The site on this Callevirus structural protein posed a problem of mixed chemistry. Its strands exposed aromatic and aliphatic side chains, while the surrounding loops and a helix presented charges and backbone polar groups. A binder had to cover the nonpolar surface without leaving polar groups buried and unpaired.

Target sequence: MEFKVIQHDAKDFYEVYKKWCKGHNFPARNVEELDIAFVSYRGDTPLYSTFIWRTPSTFCVLGFPVSNPDIPYIHRKGALGFLFSEVSRQLKEMGFKIIWTTSDTERVVEGLIDSGFQVADTKVDQYYKVLF

Starting minibinder, 73 residues: EKLTIESLKNDPDFEAFIRAIRRRLRILYARFLEDLANSDDPEEVRRYYAYPIFMFYSILRAFGLDPDFDDLS

The predicted pose of the binder on its target:
């Protein structure tokens, strides 16, 4: 069964995003803090979302990854790494050179490394991927 | 072959990126202070803003840079 990743303007995914955040018992970001939602799907079922914030440059920031709380992890396995890989591919096609992100969540970090992100040269949970 | 923070500093887009990060952090910090002043639950406000502020601040620290919080009137 194949995964796919679809881009949404964040406002078009926001109600689902808020529902997911409530399901995890953490507060959702305000919609104006979000730019592009990238969502991994199996069929019509969304599994993970993350957000890309563009800057007026070819560098962008990835943040606020969240899983669908209604889907057990065993059915989402592999979808996060696939999400980050597809985000990287699609952003490269859009002309971006660097994705920067911060994470200390073990499963998120595992997905980042599996998808080709590198640990930055600092001691502060920072990761980046060169797209070219 | 080795990609380092120093090599990214040489990218022609670096300054524009850093300006965007600093601006975002300043906006977040201003919103944090505003919400803190208006809230009956300051710990909830702190929890809400902790991660996004840490995220952008840490990007600056990764490059050895400071936020512009000292931009006083």
């Amino acid at each position: 069964m194949e995964f796919k990743v679809i881009q949404h303007d964040a406002k078009d995914f926001y109600e689902v995003y808020k529902k997911w955040c409530k399901g995890h018992n953490f507060p959702a970001r305000n919609v104006e803090e979000l730019d592009i939602a990238f969502v991994s799907y199996r069929g019509d079922t969304p599994l993970y979302s993350t957000f890309i914030w563009r800057t007026p440059s070819t560098f962008c920031v990835l943040g606020f990854p969240v899983s669908n709380p209604d889907i057990p992890y065993i059915h989402r396995k592999g979808a996060l790494g696939f999400l980050f890989s597809e985000v990287s591919r699609q952003l490269k096609e859009m002309g971006f050179k660097i994705i920067w992100t911060t994470s200390d969540t073990e499963r998120v970090v595992e997905g980042l490394i599996d998808s080709g992100f590198q640990v930055a040269d600092t001691k502060v949970d920072q990761y980046y991927k060169v797209l070219f | 072959e080795k990609l380092t923070i120093e090599s990214l500093k040489n990218d022609p887009d670096f300054e524009a990126f850093i300006r965007a990060i600093r601006r975002r952090l300043r906006i977040l910090y201003a919103r944090f202070l505003e919400d803190l002043a208006n809230s009956d639950d300051p710990e909830e406000v702190r929890r809400y803003y902790a991660y996004p502020i840490f995220m952008f601040y840490s990007i600056l620290r990764a490059f050895g840079l400071d936020p512009d919080f000292d931009d006083l009137s």

All structures and binding outcomes were computational estimates, and none was measured. Each variant was made from, and compared with, the best design at that point, called the parent sequence. Residues belong to the binder unless identified as the target's.

The first variant combined E1->S, K2->N, I21->V and S58->G and came out ahead in the prediction. Positions 1 and 2 had no steady partner before or after. V21 in helix 2 and G58 in helix 3 made lighter contact than their predecessors with target W53 and Q126, respectively, while F54 gained contact with target V124 and D125. Removing the serine side chain may have let helix 3 settle closer, although no edit was isolated. All four were carried forward.

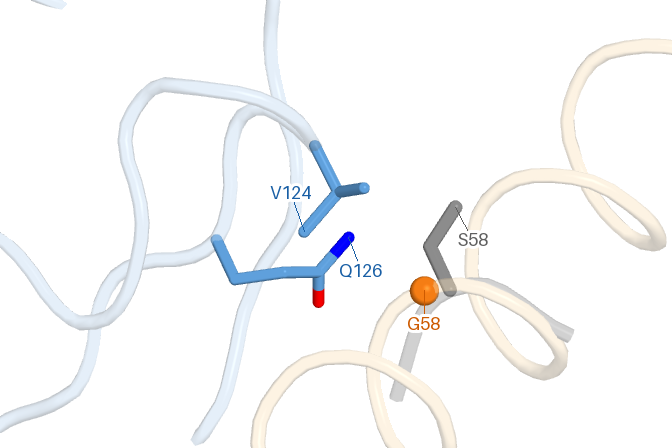
S58->G near target V124 and Q126, with the old side chain in gray, the new in orange and target residues in blue. Throughout, dashed lines are the polar contacts of just the one model drawn; a bond that most other predictions lack is treated as absent in the text.

Together, L8->V, D13->G and G58->Y were predicted to be harmful. The shorter V8 in helix 1 left target I98 and Y128 for target F59, and G13, in the following loop, lost the aspartate's hydrogen bonds to target T58. Y58 rested against target V124 and Q126, but F54 lost its contacts, suggesting that the new ring crowded helix 3.

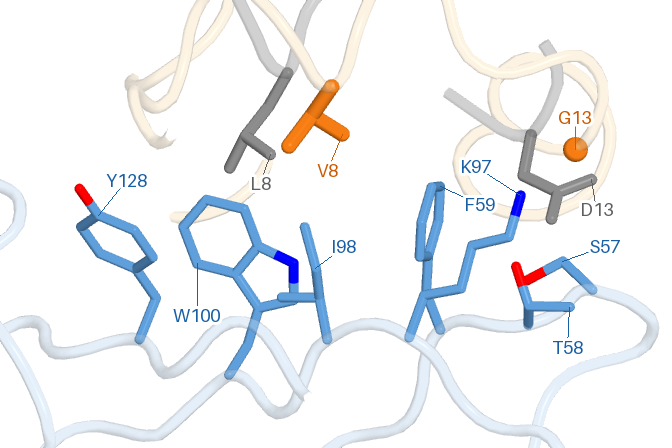
D13->G and L8->V with target T58, F59, I98 and Y128.

A variant carrying I53->L, F56->A, D68->K and S73->A finished about level with the parent sequence and was not kept. Of these positions only F56, in helix 3, had steadily touched the target, and alanine gave up its contacts with target W53 and V61. Closer contact between V21 and target W53 may have compensated.

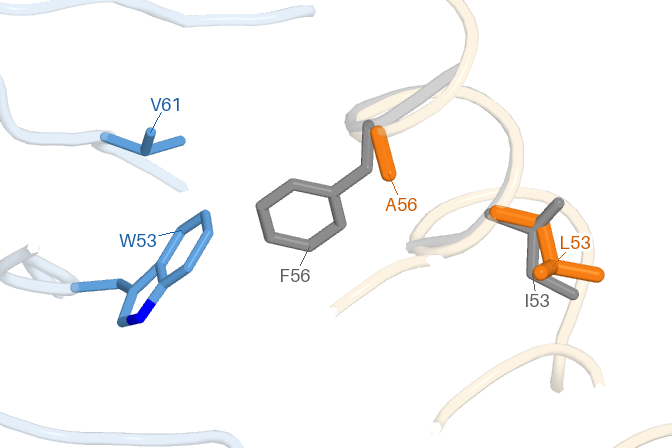
F56->A and I53->L with target W53 and V61.

On its own, D13->Q was predicted to be harmless, though it brought no gain and was not adopted. Glutamine still lay against target S57, T58 and F59 but made no hydrogen bond to target T58. Those bonds therefore appeared dispensable, at least while a side chain still covered this loop.

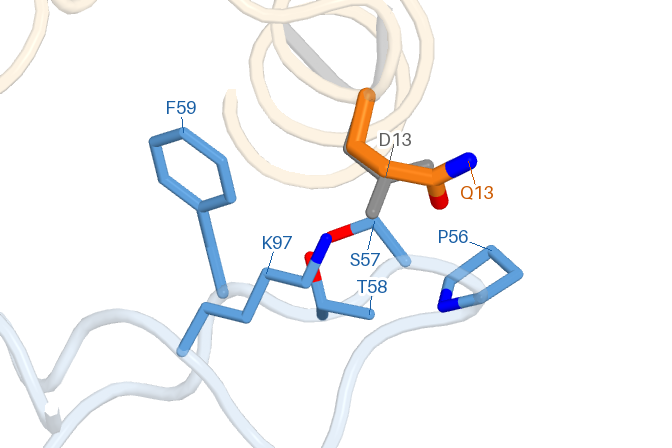
D13->Q beside target S57, T58 and F59.

The combination of D13->N, L28->F, R31->M and P52->I came out far behind in the prediction. N13 kept most of the aspartate's contacts, and I52 met target R29 and F64 as proline had. In helix 2, M31 only grazed target E33, while F28 moved against it and R24 lost its hydrogen bond to that residue's backbone. Displacement of R24, or a reshaping of helix 3 without its proline, could have contributed.

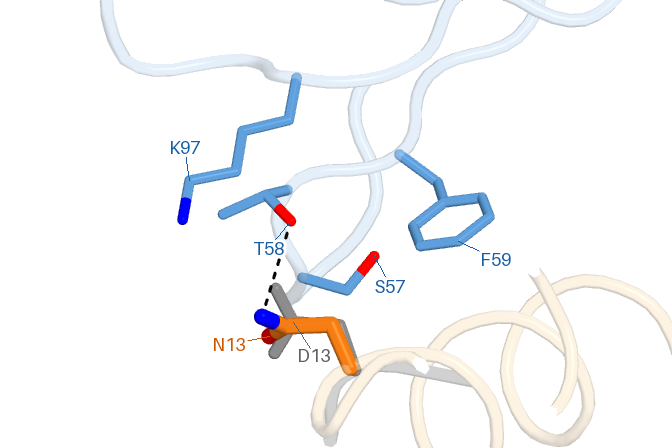
D13->N with target S57, T58, F59 and K97.

I5->K, D13->I, F17->M and A20->I were jointly predicted to be very harmful. The binder could not be placed reliably, so its new contacts were unknown. In the parent sequence, I5 had leaned on target W100, F17 on target T55, F59 and V61, and A20 on target W53 and T55. Adding a charge, removing a ring and enlarging a small residue could each have disturbed this largely nonpolar fit.

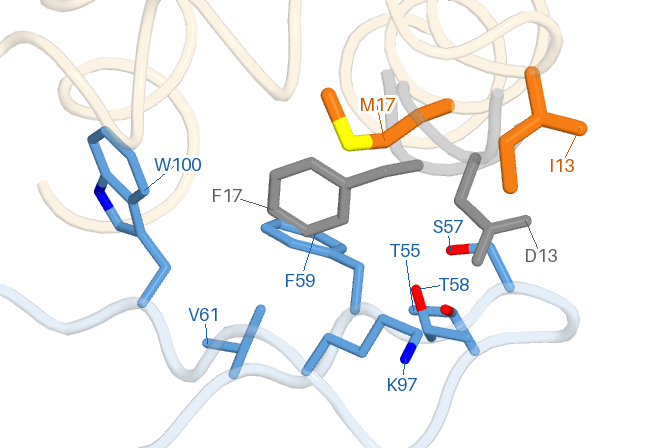
D13->I and F17->M with target T55, T58, F59 and V61.

With Y48->K, Y51->E and F54->A, all in helix 3, the prediction was essentially unchanged, and the parent sequence stayed. K48 retained contact with target P27 and the backbone hydrogen bond to target R29, and it bonded to target N30 while losing target E33. E51 still met target F64 but lost the bond to the backbone of target T102, and A54 withdrew from target T102, V124 and D125. None of the three rings seemed essential in this combination.

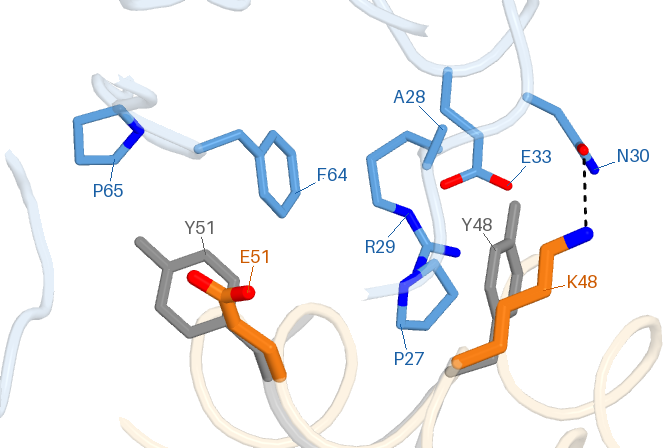
Y48->K and Y51->E with target P27, R29, N30, E33 and F64.

The variant with D13->L, Y48->W, M55->H and I59->Y fell far behind in the prediction. No dependable model of the complex emerged. Previously, M55 had covered target V61, F64 and T102, and I59 had touched target W100. Rigid, partly polar rings may have fitted poorly there, but the replacement of the hydrogen-bonding side chains of D13 and Y48 left the cause unresolved.

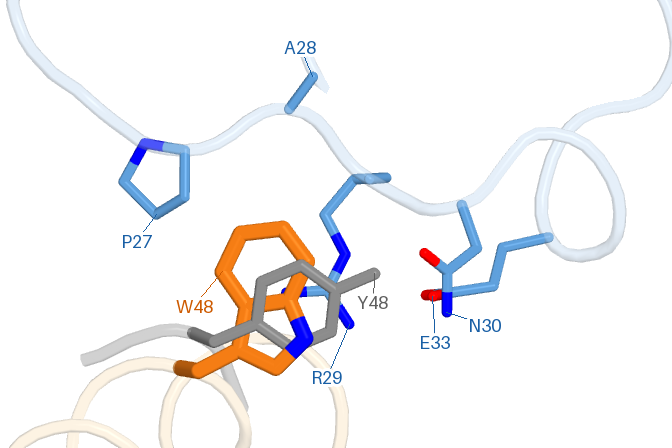
Y48->W with target P27, R29, N30 and E33.

R24->Y, Y48->E, F54->N and G58->L were predicted to be harmful as a set. Y24 stayed on target W53 but bonded to the backbone of target R54 instead of target E33. E48 formed a salt bridge with target R29 while losing the tyrosine's bonds to target N30 and E33. N54 had no steady partner, and L58 only brushed the surface. The new salt bridge evidently did not offset the other changes, perhaps because it also placed an acid near target E33.

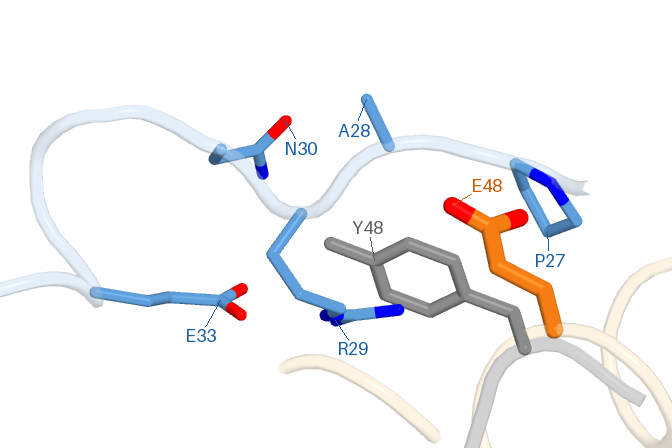
Y48->E with target P27, R29, N30 and E33.

A variant bearing A16->E, Y48->Q and F54->A came out behind in the prediction. E16 in helix 2 sat more fully against target P56 and S57, whereas A54 shed the ring's contacts. Q48 kept its links to target P27 and R29 but no longer bonded to target N30 or E33. Since F54->A had been tolerated alongside K48, which did bond to target N30, the glutamine or the new acid at position 16 was the likelier cause.

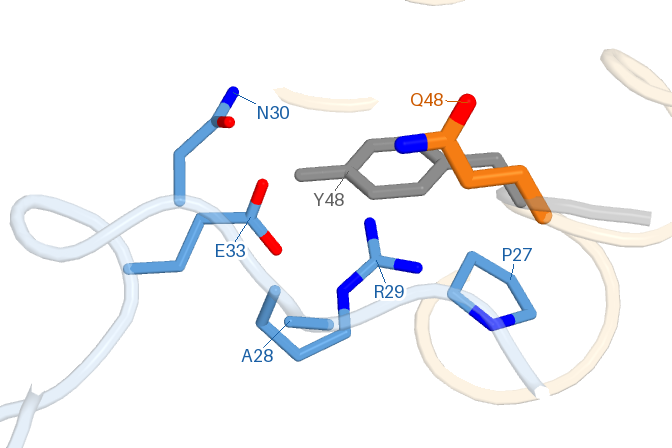
Y48->Q with target P27, R29, N30 and E33.

The single edit R61->E was predicted to be neutral and was not retained. In helix 3, glutamate lay against target V124, which arginine had only skimmed. Tolerance of a full charge reversal suggested that charge mattered little at this position.

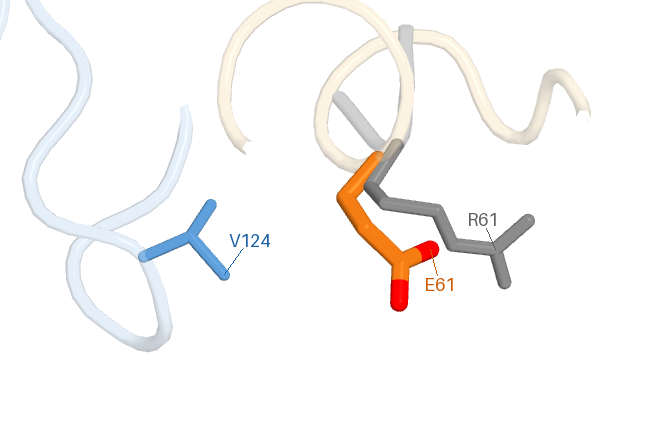
R61->E beside target V124.

The single edit D11->M was predicted to be helpful. In the loop after helix 1, aspartate had touched target F59 and formed a salt bridge with target K97. Methionine gave up the bridge and nestled among target F59, K97 and I98, while nearby F14 also gained contact with target F59. Exposed salt bridges compete with water and often contribute little, so a flexible nonpolar side chain plausibly suited this patch better. This variant became the parent sequence.

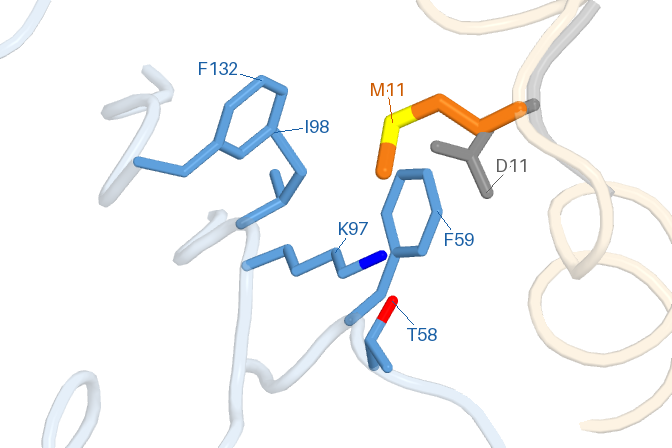
D11->M with target F59, K97 and I98.

Introducing N2->M, T4->W, D13->R and R61->Q put the design behind in the prediction. M2 lost contact with target Q118, while W4 and Q61 made only glancing contacts. R13 touched target S57 alone, abandoning target T58 and F59. Given the neutral result for D13->Q, lost coverage of that loop was a more plausible contributor than lost hydrogen bonds.

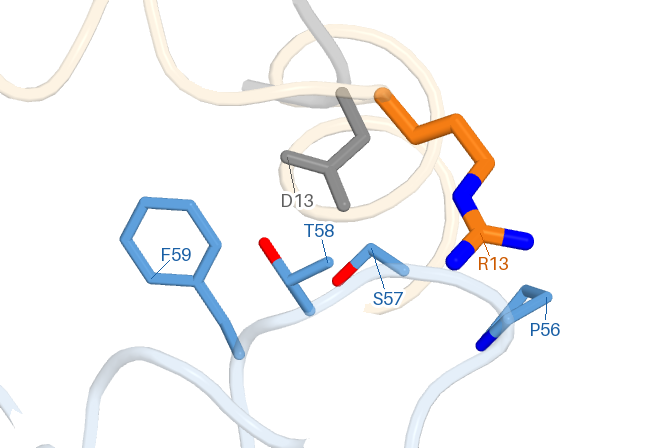
D13->R with target P56, S57, T58 and F59.

A16->R, E44->L and M55->R were together predicted to be harmless, without displacing the parent sequence. R16 bonded to the backbone of target P56, and L44 had no steady contact. R55 left target V61 but stayed against target F64 and T102 and bonded to the backbone of target L62. Arginine's long aliphatic stem may have stood in for methionine while its tip found a polar partner.

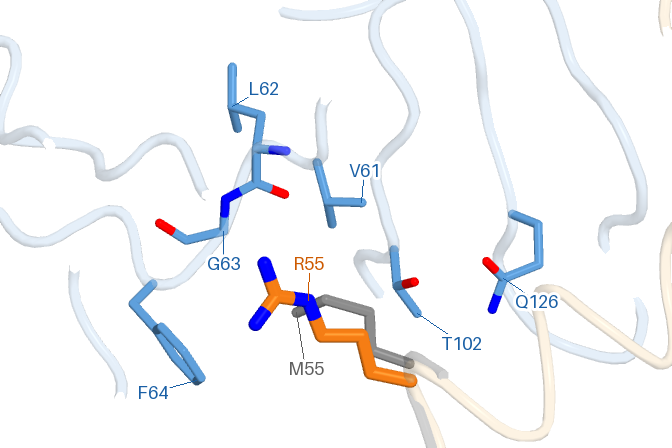
M55->R with target V61, L62, F64 and T102.

The prediction hardly moved with F32->Y, F54->A and R61->E, and these edits were dropped. Position 32 in helix 2 remained off the interface, and E61 only grazed target V124. A54 again relinquished target T102, V124 and D125, implying that the phenylalanine's contacts there added little.

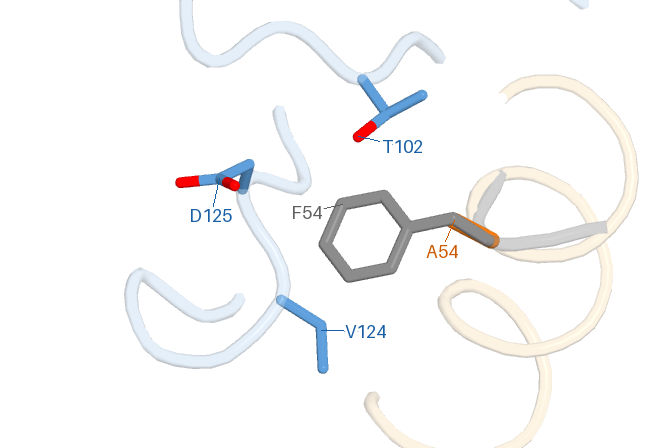
F54->A with target T102, V124 and D125.

Y51->E, F54->G and F56->A gave a variant roughly even with the parent sequence, which was retained. E51 kept only target F64, G54 merely brushed target Q126, and A56 lost target W53. V21 again closed in on that tryptophan, but the contacts did not fully explain how so much aromatic surface could be spared.

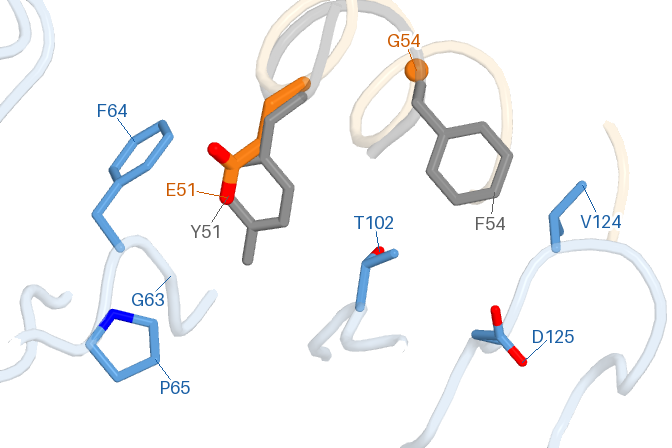
Y51->E and F54->G with target F64, T102, V124 and D125.

A variant with S7->E, F17->Y and F54->Y came out ahead in the prediction. Position 7 in helix 1 had no steady target contact in either form, and Y17 preserved the phenylalanine's contacts with target T55, F59 and V61. Y54 remained against target T102, V124 and D125 and added hydrogen bonds to target D125 and the backbone of target V124. A hydroxyl meeting this polar edge offered the most visible explanation, although its effect was not isolated. All three edits were kept.

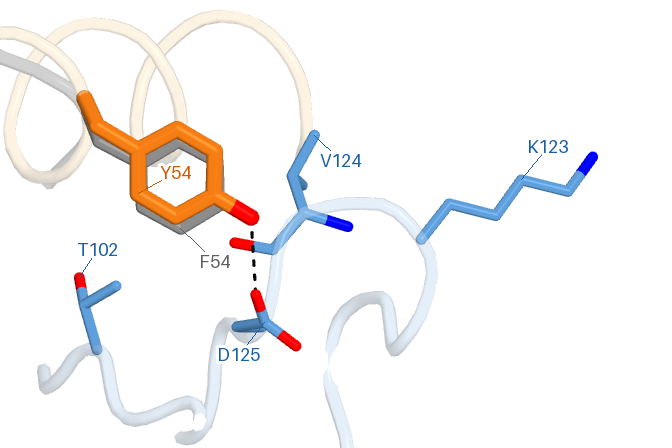
F54->Y with target T102, K123, V124 and D125.

That variant was the best overall and came out far ahead of the starting design in the prediction, with a confidently modelled interface. It carried E1->S, K2->N, S7->E, D11->M, F17->Y, I21->V, F54->Y and S58->G.

Final sequence: SNLTIEELKNMPDFEAYIRAVRRRLRILYARFLEDLANSDDPEEVRRYYAYPIYMFYGILRAFGLDPDFDDLS

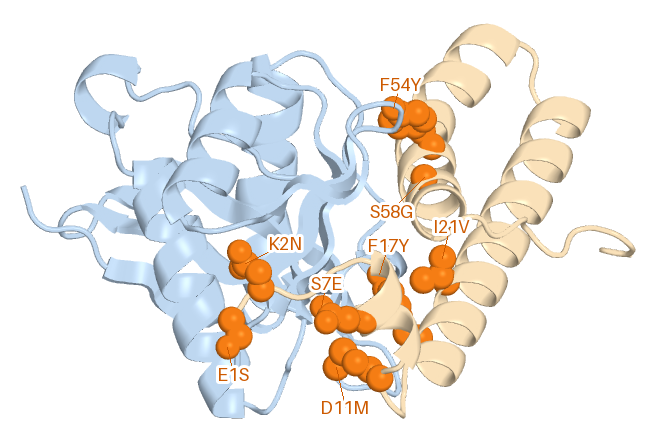
The final complex, with the target in pale blue, the binder in pale orange and side chains that differ from the start as orange spheres.

Overall, the predictions favored nonpolar coverage of the target's strands, bordered by hydrogen bonds. L3, I5 and L8 covered target I98, W100, Y128 and V130, an aromatic ring at position 17 lay on target F59 and V61, and I59, A62 and F63 gathered around target W100. The best-isolated preference was for methionine over aspartate at position 11, beside target F59, K97 and I98. Evidence from combined edits favored tyrosine at 54, glycine at 58, arginine at 24, and a side chain at 48 able to bond to target N30, as tyrosine and lysine did. Position 13 accepted aspartate or glutamine lying along target S57, T58 and F59, while positions 51, 56 and 61 were permissive and position 55 tolerated arginine.

The predictions disfavored variants that put bulk at 58, uncovered the target loop beside 13, placed glutamate or glutamine at 48, or broke the hydrogen bond between R24 and the backbone of target E33. The largest predicted losses came with sets that included lysine at 5 with isoleucine at 20, phenylalanine at 28 with isoleucine at 52, or polar rings at 55 and 59, though none of these edits was tested alone.